The binder covers a mostly helical surface of the manganese transport regulator from Anaerobranca, where a hydrophobic patch lies beside lysines and small polar side chains.

Target sequence: MEKNNFHTVRGYEVLLKNKNLLTSSMEDYLEMIYRIQKEKGLVRVKTLAEKLNVRDSSVTKMVQKLGSINLINYEKYGIVKLTEEGEQIGEYLLKRHIIVEEFLKVITNDEIKLMDVEMIEHNLDPKLLEHLNQLILFFENNPDVKERFSEFKRKNK

Starting binder: MKLSELKKLLEKAETKEEGLEIYKKGLEELKEEYKKSLTAKEAFDKVLEYMDAFYDFMEKQGEKYGDEAFEELKKEYNKLSKEFVKFLRQ

At the outset, the binder's third helix sets Phe44 against target Leu21, Met26 and Ile69, while its Asp52 and Asp56 pair with target Lys65 and Lys61. Its fourth helix lies alongside. All structures and binding effects here are computed predictions, not experimental results.

## Round 1

What do p.Asp45Gln and p.Tyr77Trp do to the binder?

Together they are predicted to be deleterious. Originally, Asp45 in helix 3 grazes target Thr23, and Tyr77 in helix 4 rests on target Gln64. The mutant cannot be placed reliably, so contacts cannot apportion blame. The starting design remains the baseline.

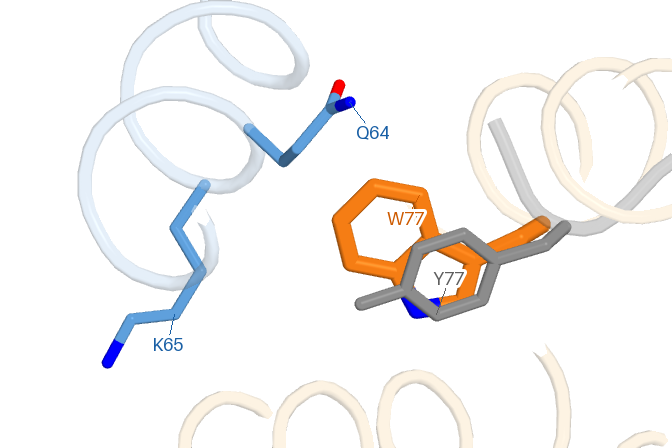
Binder p.Tyr77Trp, with the old side chain gray, the new one orange, and target Gln64 and Lys65 blue. Dashes in these pictures mark polar contacts in a single prediction; the text follows the consensus of the predictions, so the two can differ.

## Round 2

How does p.Asn78Leu, in helix 4, fare?

Predicted affinity rises, and this becomes the baseline. Both side chains only brush target Gln64, and packing against target Asn20 and Leu21 is lost elsewhere, so contacts do not explain the gain. Leucine's greater helix propensity may contribute.

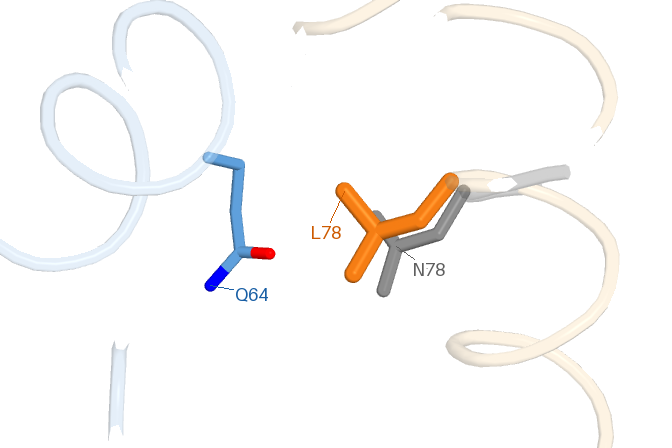
Binder p.Asn78Leu beside target Gln64.

## Round 3

What follows from p.Tyr77Ser next door?

It is predicted to be strongly beneficial and joins the baseline. Serine hardly reaches target Gln64, which now forms a backbone hydrogen bond with binder Lys74. Binder Leu48 gains target Met26, although the salt bridge to target Lys61 disappears. Removing the bulky ring may let the helices settle differently.

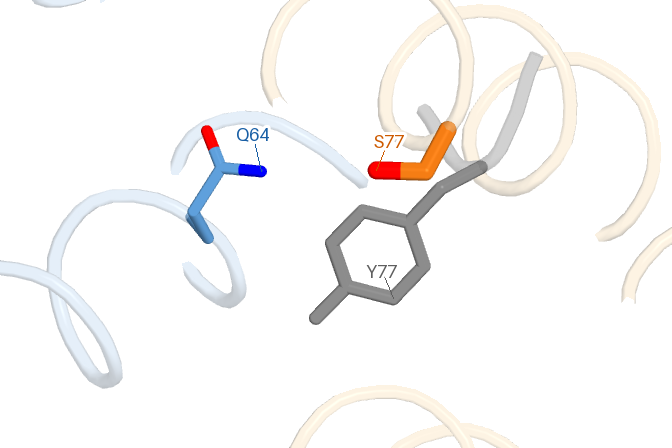
Binder p.Tyr77Ser beside target Gln64.

## Round 4

What happens when p.Leu48Asp adds a charge to helix 3?

The mutation is predicted to be neutral and is not kept. Aspartate gives up leucine's packing on target Met26 and forms a salt bridge with target Lys65. Binder Asp52 loses its own bridge to that lysine, so one ion pair apparently replaces another.

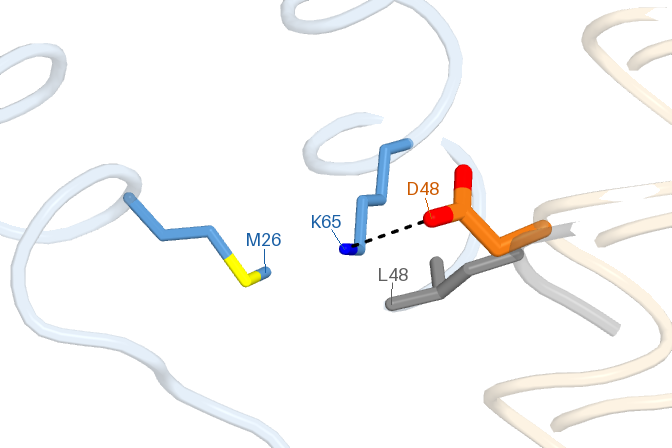
Binder p.Leu48Asp with target Met26 and Lys65.

## Round 5

Does p.Arg89Leu, at the end of helix 4, matter?

Predicted affinity holds about level, and the baseline stays. Arginine's hydrogen bond to target Asn18 gives way to glancing contacts with target Lys17, Asn18, Lys19 and Leu21, suggesting that the bond is dispensable.

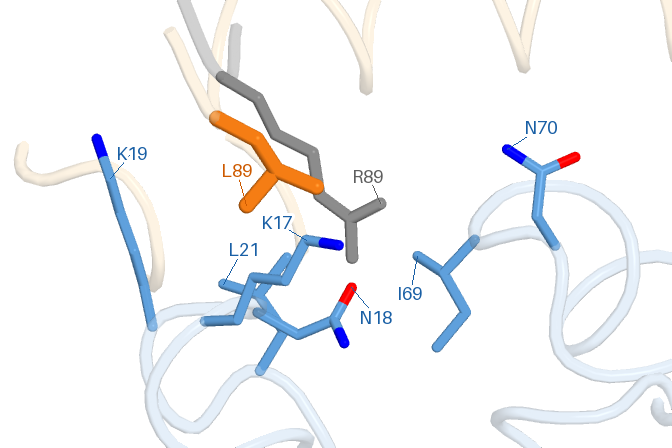
Binder p.Arg89Leu near target Lys17, Asn18, Lys19 and Leu21.

## Round 6

What comes of pairing p.Phe44Leu with p.Leu78Ala?

Predicted affinity falls sharply, and both are dropped. In the baseline, Phe44 covers the hydrophobic patch, and Leu78 now lies against target Gln64, Gly67 and Ser68. No dependable arrangement emerges for the mutant. Shrinking both side chains plausibly removes too much packing, but their effects cannot be separated.

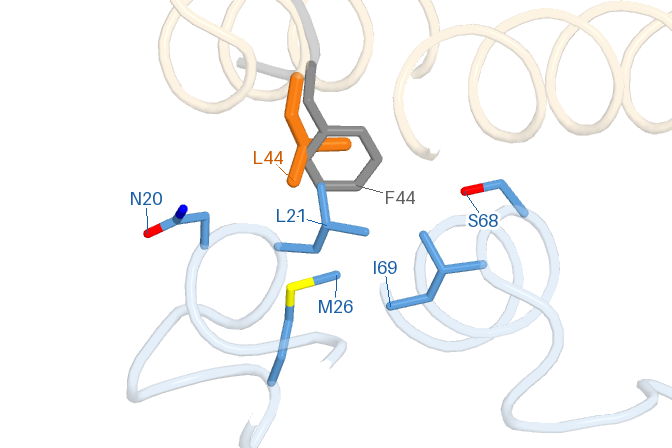
Binder p.Phe44Leu with target Leu21, Met26 and Ile69.

## Round 7

And p.Leu78Val on its own?

It is predicted to be very harmful, so leucine stays. Valine retains target Gln64 but misses target Gly67 and Ser68, and the backbone hydrogen bond between binder Lys74 and target Gln64 goes. A shorter, beta-branched side chain probably suits both the gap and the helix less well.

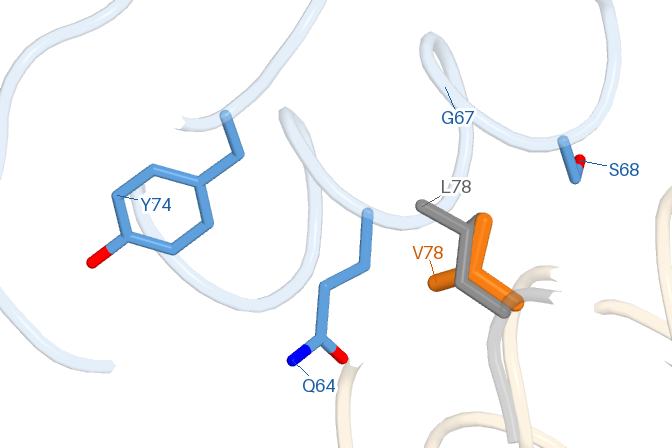
Binder p.Leu78Val with target Gln64, Gly67 and Ser68.

## Round 8

How does helix 4 take p.Val85Leu?

The mutation is predicted to be strongly deleterious and is discarded. Valine touches target Ser68 and Ile69, whereas leucine keeps only the serine. More distant contacts with target Met26, Ser57 and Gln64 also vanish, as though the extra bulk disturbs the binder's seating.

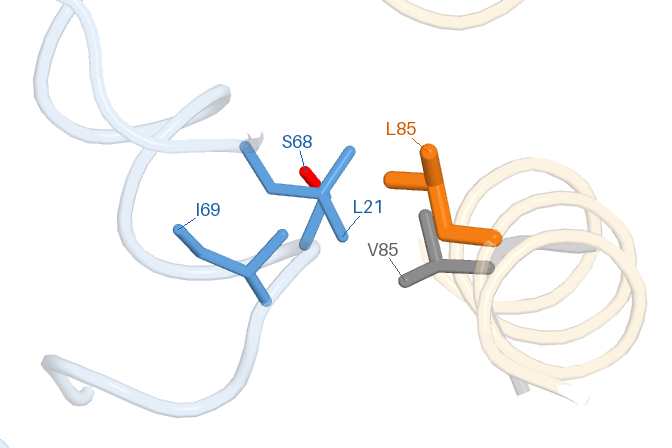
Binder p.Val85Leu with target Leu21, Ser68 and Ile69.

## Round 9

What does the added hydroxyl of p.Phe44Tyr do?

Predicted affinity falls steeply, and phenylalanine remains. Tyrosine keeps target Leu21, Met26 and Ile69 and adds a hydrogen bond to target Ser68, while binder Asp56 regains its salt bridge. These contacts do not explain the loss, though burying a polar group may be costly.

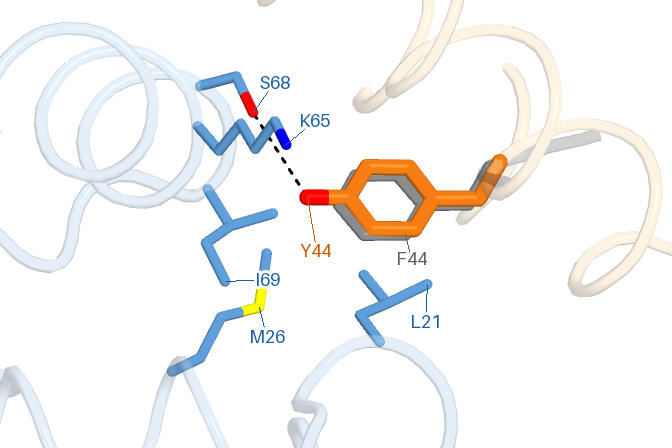
Binder p.Phe44Tyr with target Leu21, Met26, Ser68 and Ile69.

## Round 10

What if p.Tyr55Val, in helix 3, accompanies p.Arg89Leu?

The pair is predicted to be helpful and enters the baseline. Val55 keeps target Thr60 and Lys61 while trading target Ser57 for Gln64, and binder Asp56 pairs with that lysine again. Leu89 exchanges arginine's hydrogen bond for hydrophobic packing on target Leu15, Leu16 and Leu21. Since p.Arg89Leu alone appears neutral, the gain may come from Val55 or from the combination.

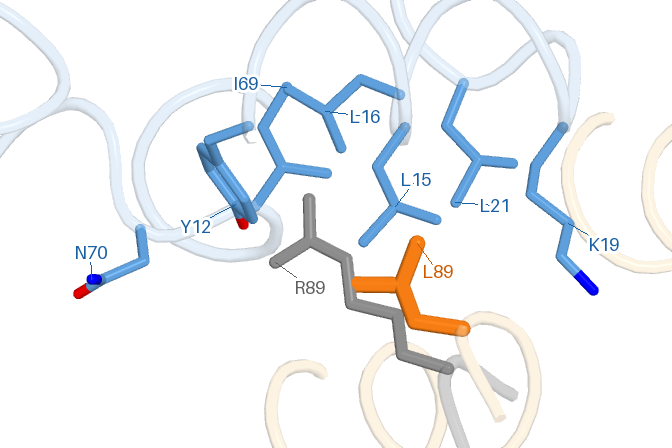
Binder p.Arg89Leu with target Leu15, Leu16 and Leu21.

## Round 11

How do p.Phe44Ile and p.Phe70Trp perform together?

They are predicted to be harmful, and neither is retained. Trp70 in helix 4 leans on target Tyr74, which phenylalanine only skims, but Ile44 loses target Leu21 and Met26, keeping just Ile69. Thinner coverage of the patch is a likely cause, though it is not isolated.

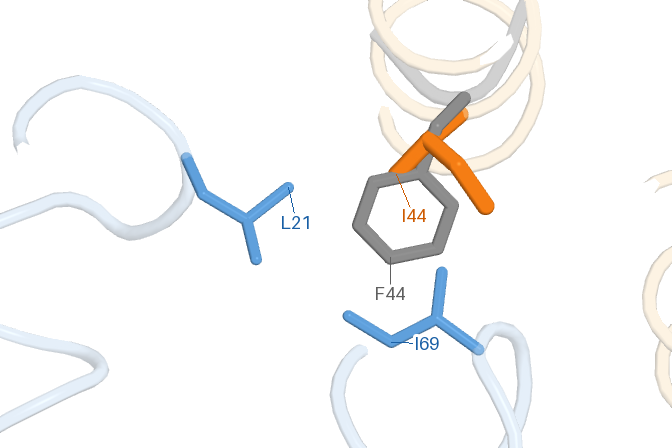
Binder p.Phe44Ile near target Leu21 and Ile69, with the old binder overlaid on the new pose.

## Round 12

What is the effect of p.Asp56Glu with p.Lys74Ile?

The combination is predicted to be neutral, leaving the baseline unchanged. Glutamate preserves the salt bridge to target Lys61. In helix 4, isoleucine still touches target Tyr74 but cannot make lysine's hydrogen bonds to the backbone of target Tyr74 and Glu75. New contacts from binder Phe70 and Glu71 may compensate.

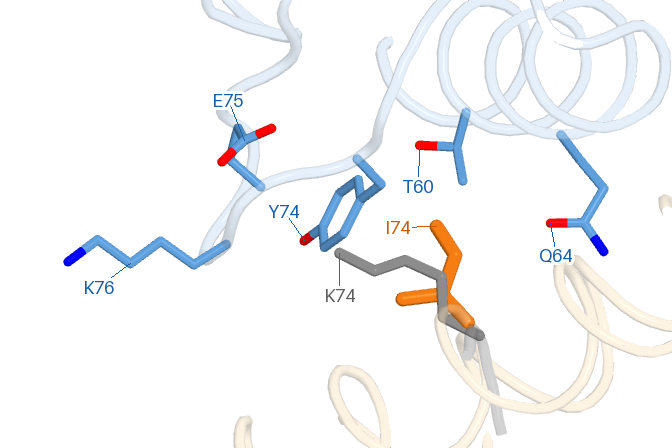
Binder p.Lys74Ile with target Tyr74 and Glu75.

## Round 13

Where does p.Met58Ser, in helix 3, lead?

Predicted affinity scarcely moves, and the mutation is left behind. Methionine only grazes target Gln64, and serine makes no lasting contact. Some contacts rearrange elsewhere, but this position seems peripheral.

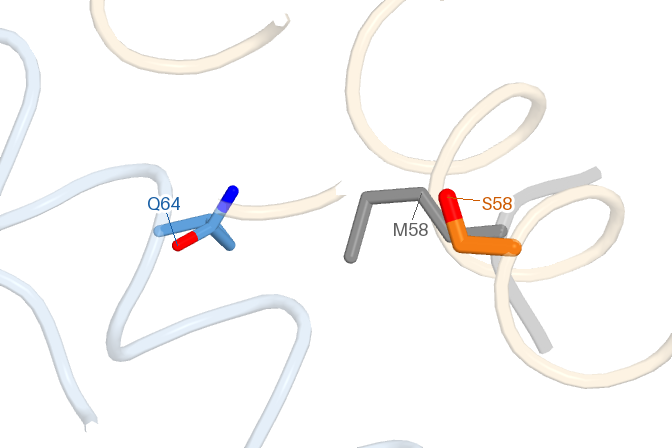
Binder p.Met58Ser near target Gln64.

## Round 14

What about p.Phe44Ile alongside p.Leu88Trp?

This pair is predicted to be highly deleterious and is set aside. Ile44 keeps target Leu21 and Ile69 but loses Met26. In helix 4, Leu88 brushes target Lys19, whereas tryptophan finds no stable partner. The binder shifts and loses its salt bridge to target Lys61. Either mutation could be responsible.

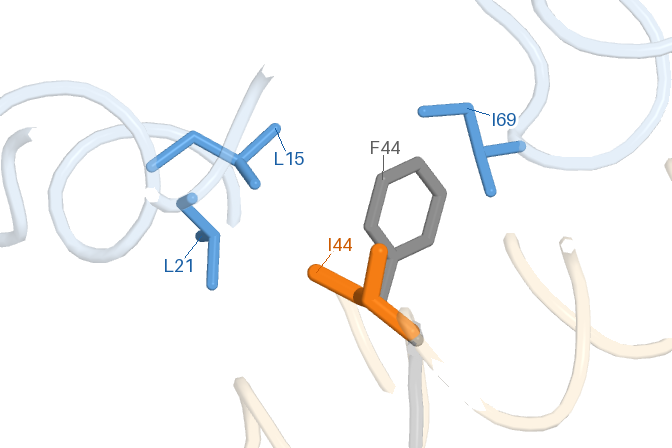
Binder p.Phe44Ile near target Leu15, Leu21 and Ile69, with the old binder overlaid on the new pose.

## Round 15

What does p.Leu48Tyr change?

It is predicted to be harmless but no improvement, so leucine stays. Tyrosine keeps target Met26 and Lys65 and adds a hydrogen bond to the backbone of target Leu21. However, binder Phe44 loses target Met26 and Ile69, perhaps cancelling the benefit.

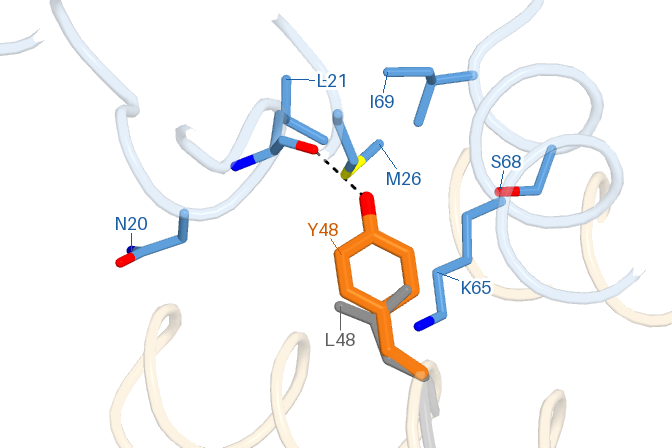
Binder p.Leu48Tyr with target Leu21, Met26 and Lys65.

## What does this target want from a binder?

The best design comes from round 10 and carries p.Tyr55Val, p.Tyr77Ser, p.Asn78Leu and p.Arg89Leu. Its interface is confidently modelled, and its predicted binding is far better than the starting design's.

Final binder: MKLSELKKLLEKAETKEEGLEIYKKGLEELKEEYKKSLTAKEAFDKVLEYMDAFVDFMEKQGEKYGDEAFEELKKESLKLSKEFVKFLLQ

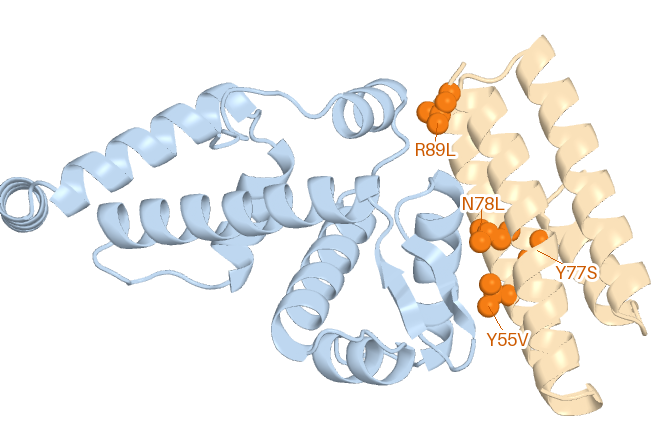
The final complex, with the target pale blue, the binder pale orange and the mutated side chains as orange spheres.

The predictions favor closely fitted hydrophobic side chains: binder Phe44 on target Leu21, Met26 and Ile69, binder Leu78 on target Gly67 and Ser68, and binder Val85 on target Ser68 and Ile69. They also favor a small serine at binder position 77, and Val55 together with Leu89.

Around this core, binder Asp52 and Asp56 complement target Lys65 and Lys61. Binder positions 48 and 58 tolerate the replacements tried, as do 56 and 74 when changed together.

The predictions argue against tyrosine at binder position 44, valine at 78 and leucine at 85. Aliphatic replacements for Phe44 also fare poorly, though they are only tried alongside other mutations. Preserving the core's fit appears to matter more than adding a hydrogen bond or salt bridge.